# Mutating a minibinder against an Achromatium phasin domain-containing protein

The target is a phasin domain-containing protein from unclassified Achromatium.

Target sequence: MNTPKEKLELFNDLTSKGYEAAKSFGEINIRLMERMINRQLDTFNIVMDSGLRNIKMITEAKGPNDLFRGQMDLIREVSEKLLIESRESLKITSEVRDEYRTWFEQSVQNITTKMSQSRPIA

Starting binder sequence: SDDEEELLDLAIEFIALNIELARKEIDLADDGDPDDEEEIEELEEEIDEVREEIVELARELNNREILRRLNGIQNVIRAAVAAIVAA

Predicted starting complex, target first:
């Protein structure tokens, strides 16, 4: 690996592989952003729905016992839904870490394999 | 021609050093070893030295594109390390 032409070809190949890695990194980021936004939207919808249902209960209740029972049921339902969202958020965190690390190792391996095939590492 | 060959050698070395730095930064995040932190500082200094040589030669050869491409690669590597460490 000693001619200027061979060195230029190596450099161009390395930067091409770098571009491909940047593109796939961006695709991971977009998918992650979509997942995080969907989690936030689901959480927002739970909170919004609970607020609207509470307002409806206040305006339509047929006495204090009716209102109390409805609000206790609502709290239970919202708590269950928020626990599910919390579990999903923890799952996303674990999967994100694995996906980025896998992407990094594969991208580096592609680049370092090309370097060792073209030029011994000193 | 000799200057062009040297610029390519430096550019390839720059890429290799940035990959090595990224691996050490990830290792530091995993284990918190002060030895990894020292190696990171040494790599950063070496990268800065190589960058200075690249800038000087690229200016002499009127080749601004090679520095742009190298900065782009470095920026992607740095963003990737930040994402891995934050996750």
């Amino acid at each position: 690996m000693n001619t200027p032409k061979e060195k230029l070809e190596l450099f161009n190949d390395l930067t091409s592989k770098g571009y491909e890695a940047a593109k796939s990194f961006g695709e991971i980021n977009i998918r992650l952003m979509e997942r995080m936004i969907n989690r936030q939207l689901d959480t927002f919808n739970i909170v919004m729905d609970s607020g609207l249902r509470n307002i409806k209960m206040i305006t339509e209740a047929k006495g204090p016992n009716d209102l109390f029972r409805g609000q206790m049921d609502l709290i239970r339902e919202v708590s269950e839904k928020l626990l599910i969202e919390s579990r999903e958020s923890l799952k996303i965190t674990s999967e994100v870490r694995d996906e980025y690390r896998t992407w990094f190792e594969q991208s580096v391996q592609n680049i370092t394999t090309k370097m060792s095939q073209s030029r011994p590492i000193a | 021609s000799d200057d062009e060959e040297e610029l390519l050698d430096l550019a390839i070395e720059f890429i290799a050093l940035n990959i090595e730095l990224a691996r050490k930064e990830i290792d530091l995040a995993d284990d918190g070893d002060p030895d990894d932190e020292e190696e990171i500082e040494e790599l950063e200094e070496e990268i800065d030295e190589v960058r200075e040589e690249i800038v000087e030669l690229a200016r002499e050869l009127n080749n601004r594109e090679i520095l742009r491409r190298l900065n782009g690669i470095q920026n992607v590597i740095r963003a990737a390390v930040a994402a891995i460490v934050a996750a």

All structures and mutation effects described here are inferred from computer predictions rather than measured.

## Step 1

What happens when the starting binder takes on Ser1→Arg and Ala22→Leu?

Predicted affinity decreases. Loop position 1 makes no lasting contact either way. In helix 1, Ala22 touches the target's Phe104, while Leu22 also reaches Trp103 and Val108. However, binder Arg23 loses its salt bridge to target Glu105, and binder Ile84 leaves target Arg101 and Phe104, suggesting crowding. The parent sequence, meaning the best design so far, changes only upon an improvement, so both mutations are dropped.

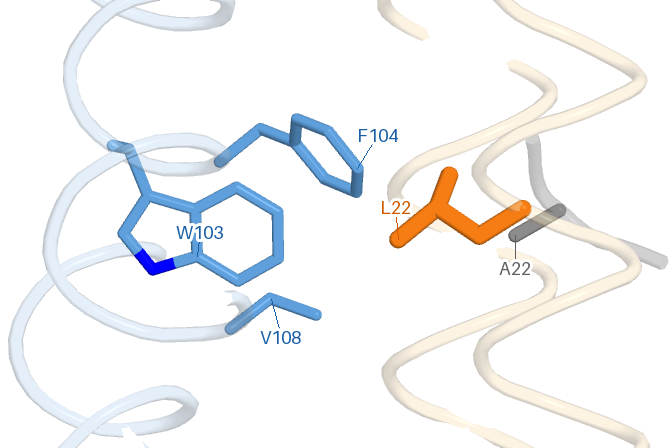
Ala22→Leu is shown with the old side chain gray, the new one orange, and target Trp103, Phe104 and Val108 blue. Each close-up shows one of several predicted models, with close polar atoms joined by dashes; the description keeps to bonds found in a majority of the models.

## Step 2

How does Ala11→Gly in helix 1 affect the binder?

Predicted binding is essentially unchanged. Without its methyl group, position 11 only grazes the target's Phe11, and binder Ile15 also loses contact with that ring. Other binder residues still cover it, which may explain the tolerance.

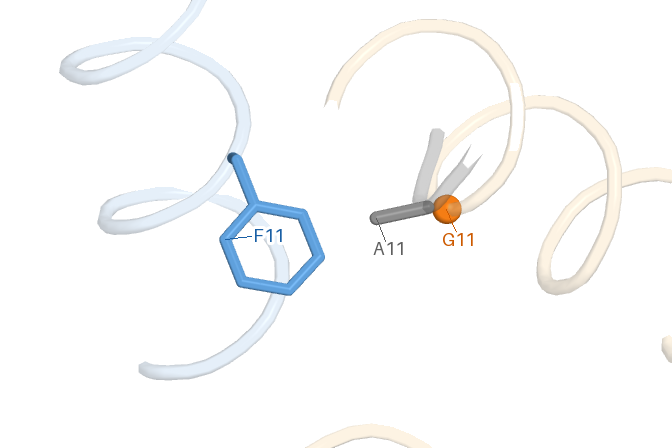
Ala11→Gly is shown beside target Phe11.

## Step 3

What follows from Ile66→Val and Ile77→Phe, both in helix 3?

Predicted affinity increases, and both mutations enter the parent sequence. Val66 rests against target Phe11 as isoleucine did. Ile77 had no consistent partner, whereas Phe77 reaches the target's Phe104, Val108 and Ile111, although binder Ile84 loses target Phe104. An aromatic ring plausibly suits this hydrophobic patch, but the step cannot separate the two mutations.

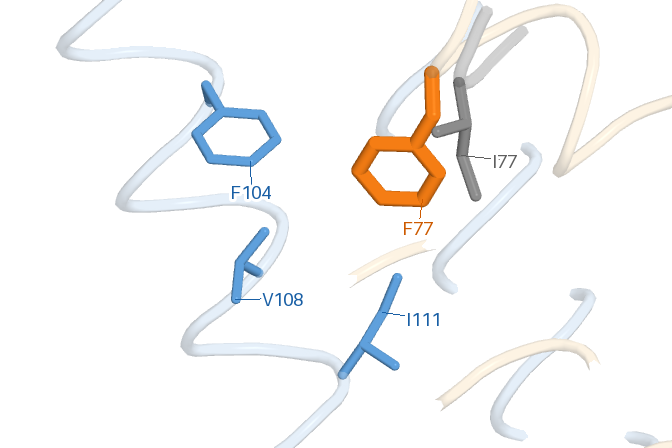
Ile77→Phe is shown with target Phe104, Val108 and Ile111.

## Step 4

How does the binder fare with Arg23→Met in helix 1 and Ala79→Trp in helix 3?

It is about level with the parent sequence by the score. Met23 keeps arginine's contact with target Phe104 but cannot form the salt bridge to Glu105. Trp79 adds target Ala22 to the existing Phe25 contact. Elsewhere helix 3 gains packing while helix 1 loses some, so the effects may cancel.

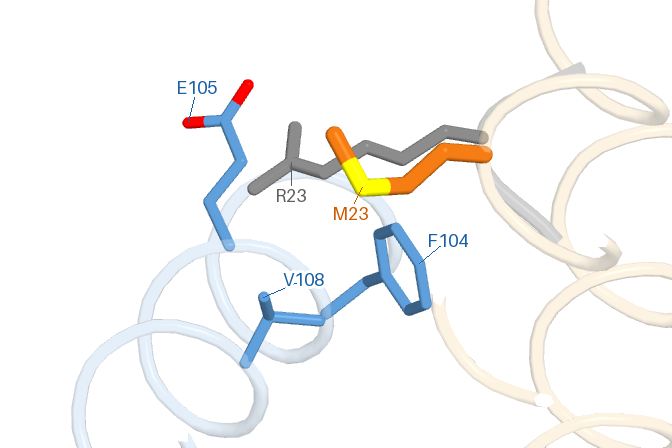
Arg23→Met is shown with target Phe104, Glu105 and Val108.

## Step 5

What do Leu8→Val in helix 1 and Ala80→Pro in helix 3 do together?

Predicted binding is greatly reduced. In the parent sequence, Leu8 lies against target Lys7, Leu8 and Phe11, and Ala80 against target Phe25 and Trp103. The variant cannot be placed reliably, so its contacts are unknown. Proline lacks the backbone hydrogen bond donor that a helix uses and may distort helix 3, though the shorter valine could contribute.

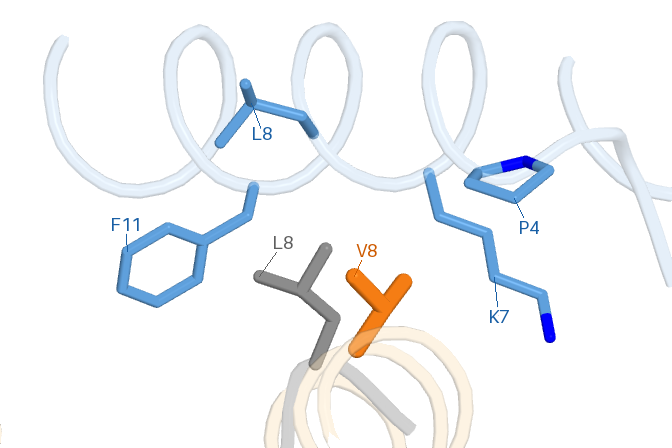
Leu8→Val, overlaid on the earlier design's pose, is shown with target Pro4, Lys7, Leu8 and Phe11.

## Step 6

Does Arg23→Lys in helix 1 make a difference?

Predicted affinity stays about the same. Lysine keeps the positive charge and the contact with target Phe104 but loses the salt bridge to Glu105. As in step 4, that bridge appears dispensable.

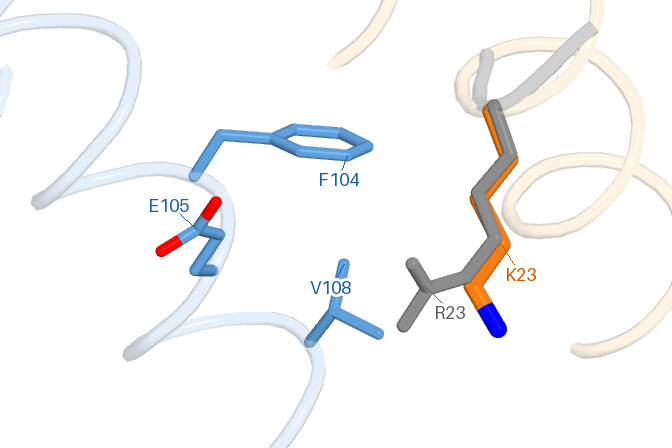
Arg23→Lys is shown near target Phe104, Glu105 and Val108.

## Step 7

What is the result of pairing Leu8→Phe with Ala80→Pro?

The variant is expected to be a much weaker binder. It has no dependable placement, so the former contacts with target Phe11, Phe25 and Trp103 cannot be followed. Pro80 is shared with step 5, making a disrupted helix 3 the likeliest cause, although neither step tests it alone.

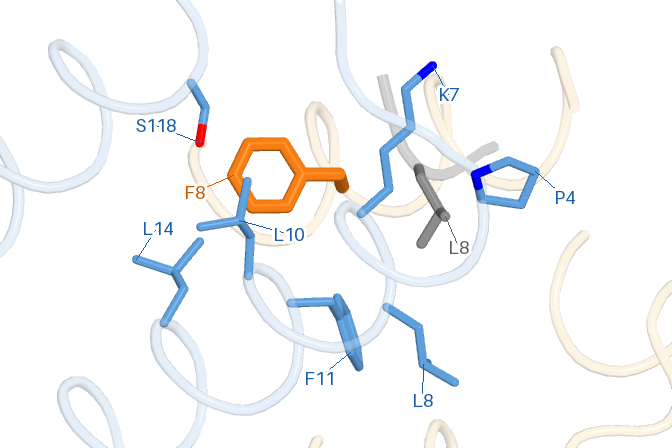
Leu8→Phe is shown with target residues including Lys7, Leu8, Phe11 and Leu14.

## Step 8

How does helix 3 respond to Val66→Ile and Ala83→Pro?

Predicted binding is roughly unchanged, and Val66 stays in the parent sequence. Either residue at 66 touches target Phe11. Pro83 retains target Tyr100 but gives up Phe25, and binder Ala87 loses target Arg97. Proline may be tolerated here because little helix remains beyond it.

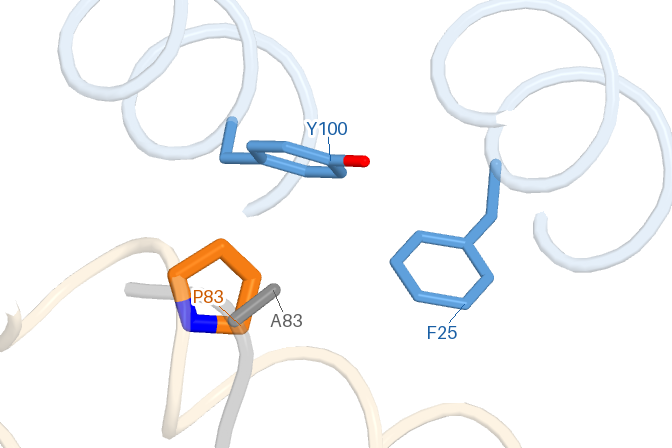
Ala83→Pro is shown with target Phe25 and Tyr100.

## Step 9

What comes of Glu5→Leu in helix 1 with Ala83→Thr in helix 3?

Predicted affinity holds about steady. Leu5 gives up glutamate's salt bridge to target Lys7 but still leans on that residue and adds Pro4. Thr83 keeps target Tyr100 and loses Phe25. Neither lost interaction seems essential.

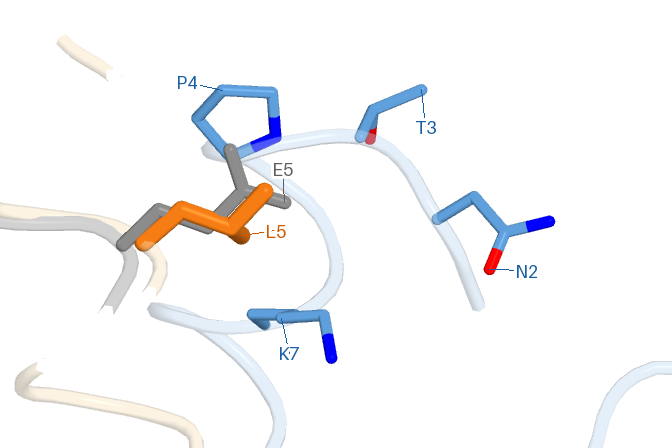
Glu5→Leu is shown with target Asn2, Thr3, Pro4 and Lys7.

## Step 10

Where do Glu5→Asn and Phe77→Met leave the binder?

It is expected to bind about as well as the parent sequence, which keeps Phe77. Asn5 replaces the salt bridge to target Lys7 with a hydrogen bond. Met77 loses the ring's contacts with target Phe104, Val108 and Ile111, while binder Ile84 regains target Phe104. The contacts do not readily explain why this costs so little, which cautions against crediting step 3 to Phe77 alone.

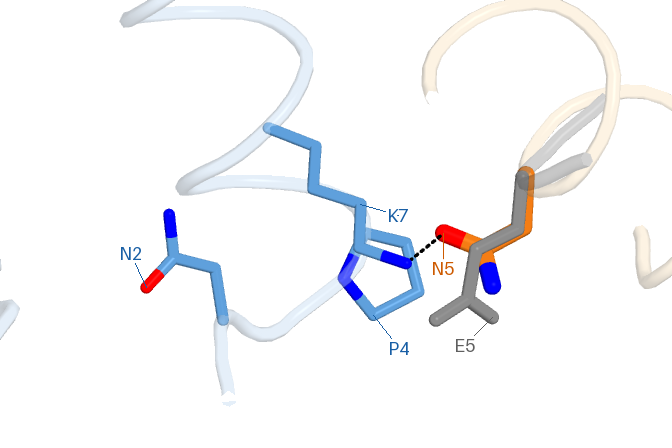
Glu5→Asn is shown beside target Asn2, Pro4 and Lys7.

## Step 11

What is the effect of Ile12→Trp and Asp30→Arg, both in helix 1?

Predicted binding is reduced. Trp12 keeps target Leu10 and Leu14, adds Phe11, Lys114 and Met115, and hydrogen bonds to Ser118, but binder Ile15 loses target Leu14 and Met115. Arg30 turns a salt bridge with target Arg101 into a close pair of positive charges. Repulsion, displacement of Ile15, or both may outweigh the new contacts.

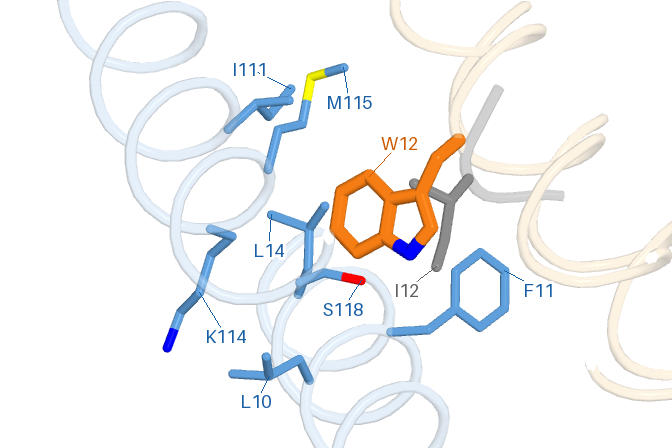
Ile12→Trp is shown with target residues including Leu10, Phe11, Leu14, Met115 and Ser118.

## Step 12

How do Arg23→Tyr and Ile26→Lys in helix 1 compare with the parent sequence?

The pair is inferior by the score. Tyr23 touches target Val108 in place of Phe104 and Glu105. Lys26 still meets target Phe104, as isoleucine did, but brings a positive charge near Arg101. The echo of step 11 suggests repulsion, though the tyrosine may share responsibility.

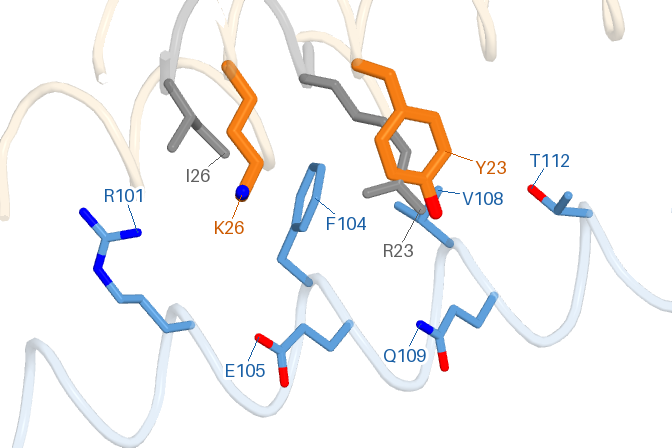
Arg23→Tyr and Ile26→Lys are shown with target residues including Arg101, Phe104, Glu105 and Val108.

## Step 13

What happens with Val76→Lys and Ile84→Phe in helix 3?

Predicted affinity decreases sharply. Lys76 keeps target Ala22 but loses Trp103, and Phe84 keeps target Arg101 while trading Tyr100 for Arg97. Binder Phe77 also separates from target Val108 and Ile111, and binder Ala79 from target Phe25. A charge on a nonpolar surface, a bulkier ring, or both may unseat this stretch of helix.

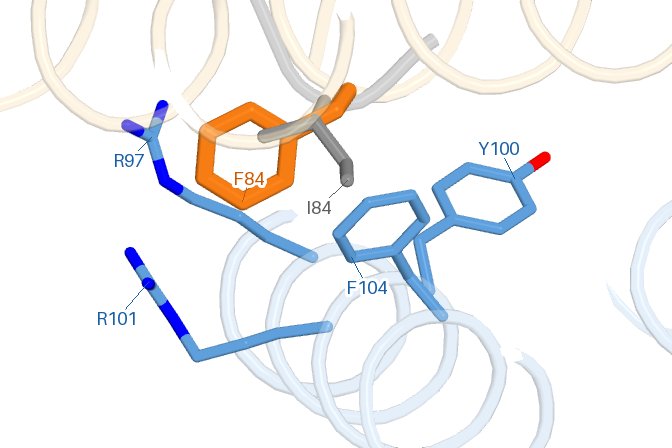
Ile84→Phe is shown with target Arg97, Tyr100, Arg101 and Phe104.

## Step 14

What do Leu8→Gln in helix 1 and Arg69→Ser in helix 3 bring?

This variant is far inferior by the score. Gln8 stays against target Lys7 and Leu8 and hydrogen bonds to the latter's backbone, but loses Phe11. Arg69 lay across target Phe11 and Thr15 and hydrogen bonded to Asn12 and Thr15; the short serine loses those bonds and hardly reaches the surface. Both mutations uncover target Phe11, a plausible shared cause.

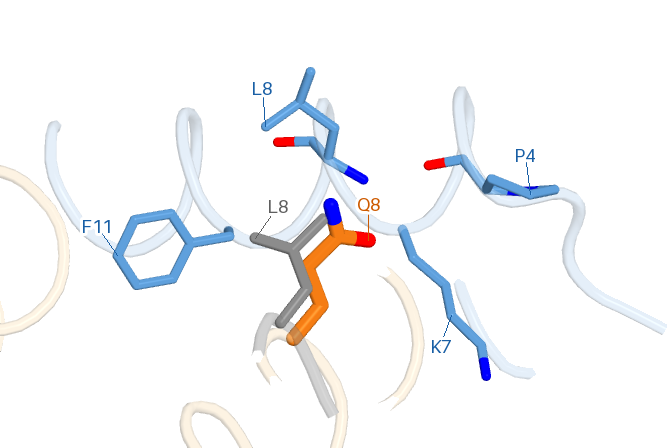
Leu8→Gln is shown with target Pro4, Lys7, Leu8 and Phe11.

## Step 15

How does the design do with Ile19→Tyr in helix 1 and Leu70→Ala in helix 3?

It is expected to be a weaker binder. Tyr19 preserves contact with target Val108 and Ile111 and adds Ser107. Ala70 gives up nearly all of leucine's contact with target Phe11, and binder Ile15 loses target Met115. Thinner hydrophobic packing may be responsible, but the tyrosine's bulk cannot be excluded.

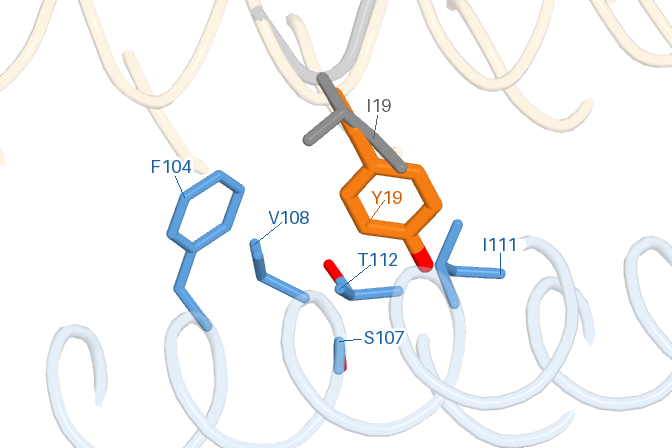
Ile19→Tyr is shown with target Phe104, Ser107, Val108, Ile111 and Thr112.

## Step 16

What does Glu5→Asp in helix 1 do on its own?

Predicted binding is about unchanged. The shorter acid still touches target Lys7 and forms the salt bridge. Binder Ile19 loses contact with target Ile111 at no evident cost.

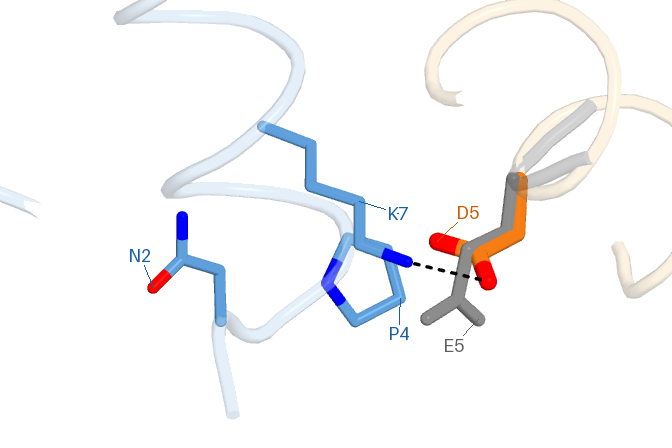
Glu5→Asp is shown with target Asn2, Pro4 and Lys7.

## Step 17

What if Glu5→Asp comes together with Ala22→Ile?

Predicted affinity decreases. Asp5 again pairs with target Lys7 and is neutral alone, which points to Ile22. Like alanine, it touches target Phe104, but binder Phe77 loses target Val108. Together with step 1, this suggests that position 22 has little room for a larger side chain.

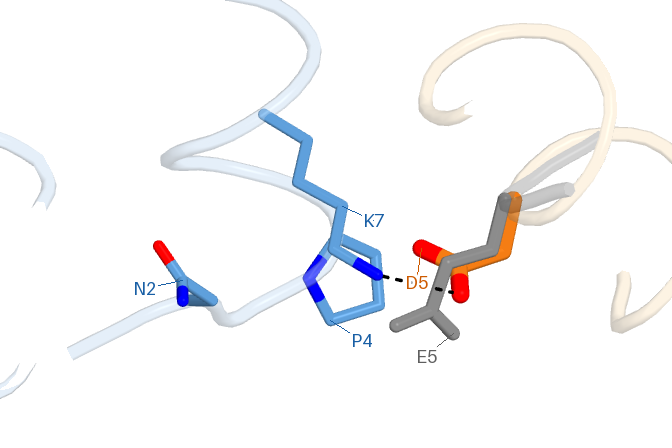
Glu5→Asp is shown in this variant near target Asn2, Pro4 and Lys7.

## Step 18

How does Arg69→Tyr in helix 3 turn out?

Predicted binding is reduced. Tyrosine still covers target Phe11 and Thr15 and hydrogen bonds to the backbone of Leu14 and Thr15, but arginine's bond to target Asn12 disappears. Binder Leu70 and Ile73 lose target Phe11 and Thr15, respectively. The rigid ring may accommodate its neighbors less well than flexible arginine does.

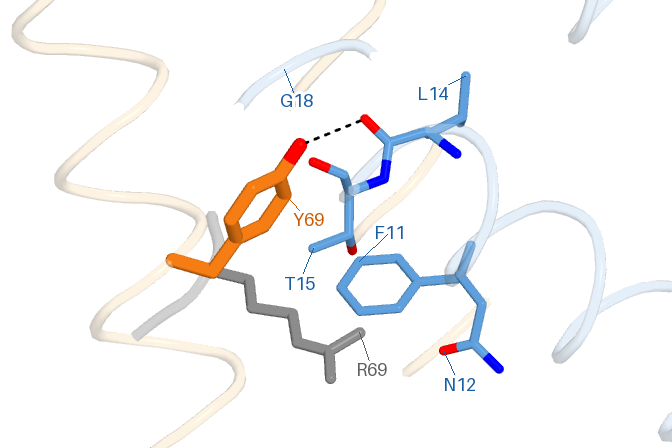
Arg69→Tyr is shown with target Phe11, Asn12, Leu14, Thr15 and Gly18.

## Step 19

What results from Ala80→Gly in helix 3?

Predicted binding is improved, and Gly80 joins the parent sequence. Alanine sat against target Phe25 and Trp103, which glycine only brushes. Meanwhile binder Val76 gains target Ala21, and binder Ile84 regains target Phe104. Glycine usually destabilizes a helix, but removing the methyl group may let this one settle closer to the target.

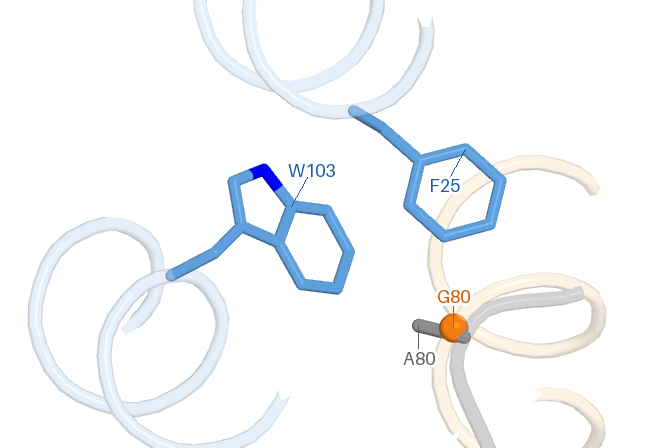
Ala80→Gly is shown with target Phe25 and Trp103.

## The best design and what the target wants

The best design carries Ile66→Val, Ile77→Phe and Ala80→Gly. It is far superior to the start by the score, and its interface is predicted with confidence.

Final binder sequence: SDDEEELLDLAIEFIALNIELARKEIDLADDGDPDDEEEIEELEEEIDEVREEIVELARELNNREVLRRLNGIQNVFRAGVAAIVAA

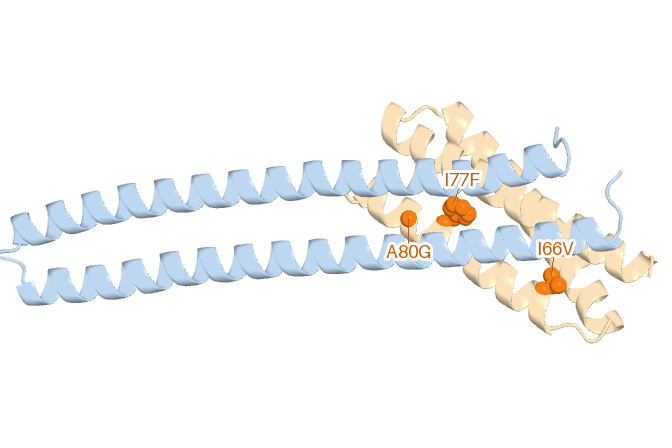
The final complex is shown with the target pale blue, the binder pale orange, and side chains that differ from the start as orange spheres.

The predictions favor a largely hydrophobic face on binder helices 1 and 3. At one end, binder Leu8, Val66, Arg69 and Leu70 surround target Phe11, with the long arginine also supplying hydrogen bonds. In the middle, binder Ile12, Ile15 and Ile19 meet the target's Leu10, Leu14, Val108, Ile111 and Met115. Farther along, binder Ile26, Val76, Phe77 and Ile84 cover the aromatic patch of target Tyr100, Trp103 and Phe104, although a ring at 77 is not shown to be essential.

Small residues are favored at binder positions 22 and 80, alanine and glycine respectively, and an acid at 30 complements target Arg101. Binder positions 5 and 83 tolerate several side chains, as does 23 in the variants that retain its contact with target Phe104.

The predictions disfavor bulk at 22 and tyrosine at 69. With less certainty, because the mutations come in pairs, they also argue against proline at 80, positive charge near target Arg101, lysine at 76 combined with phenylalanine at 84, and short or polar replacements that uncover target Phe11.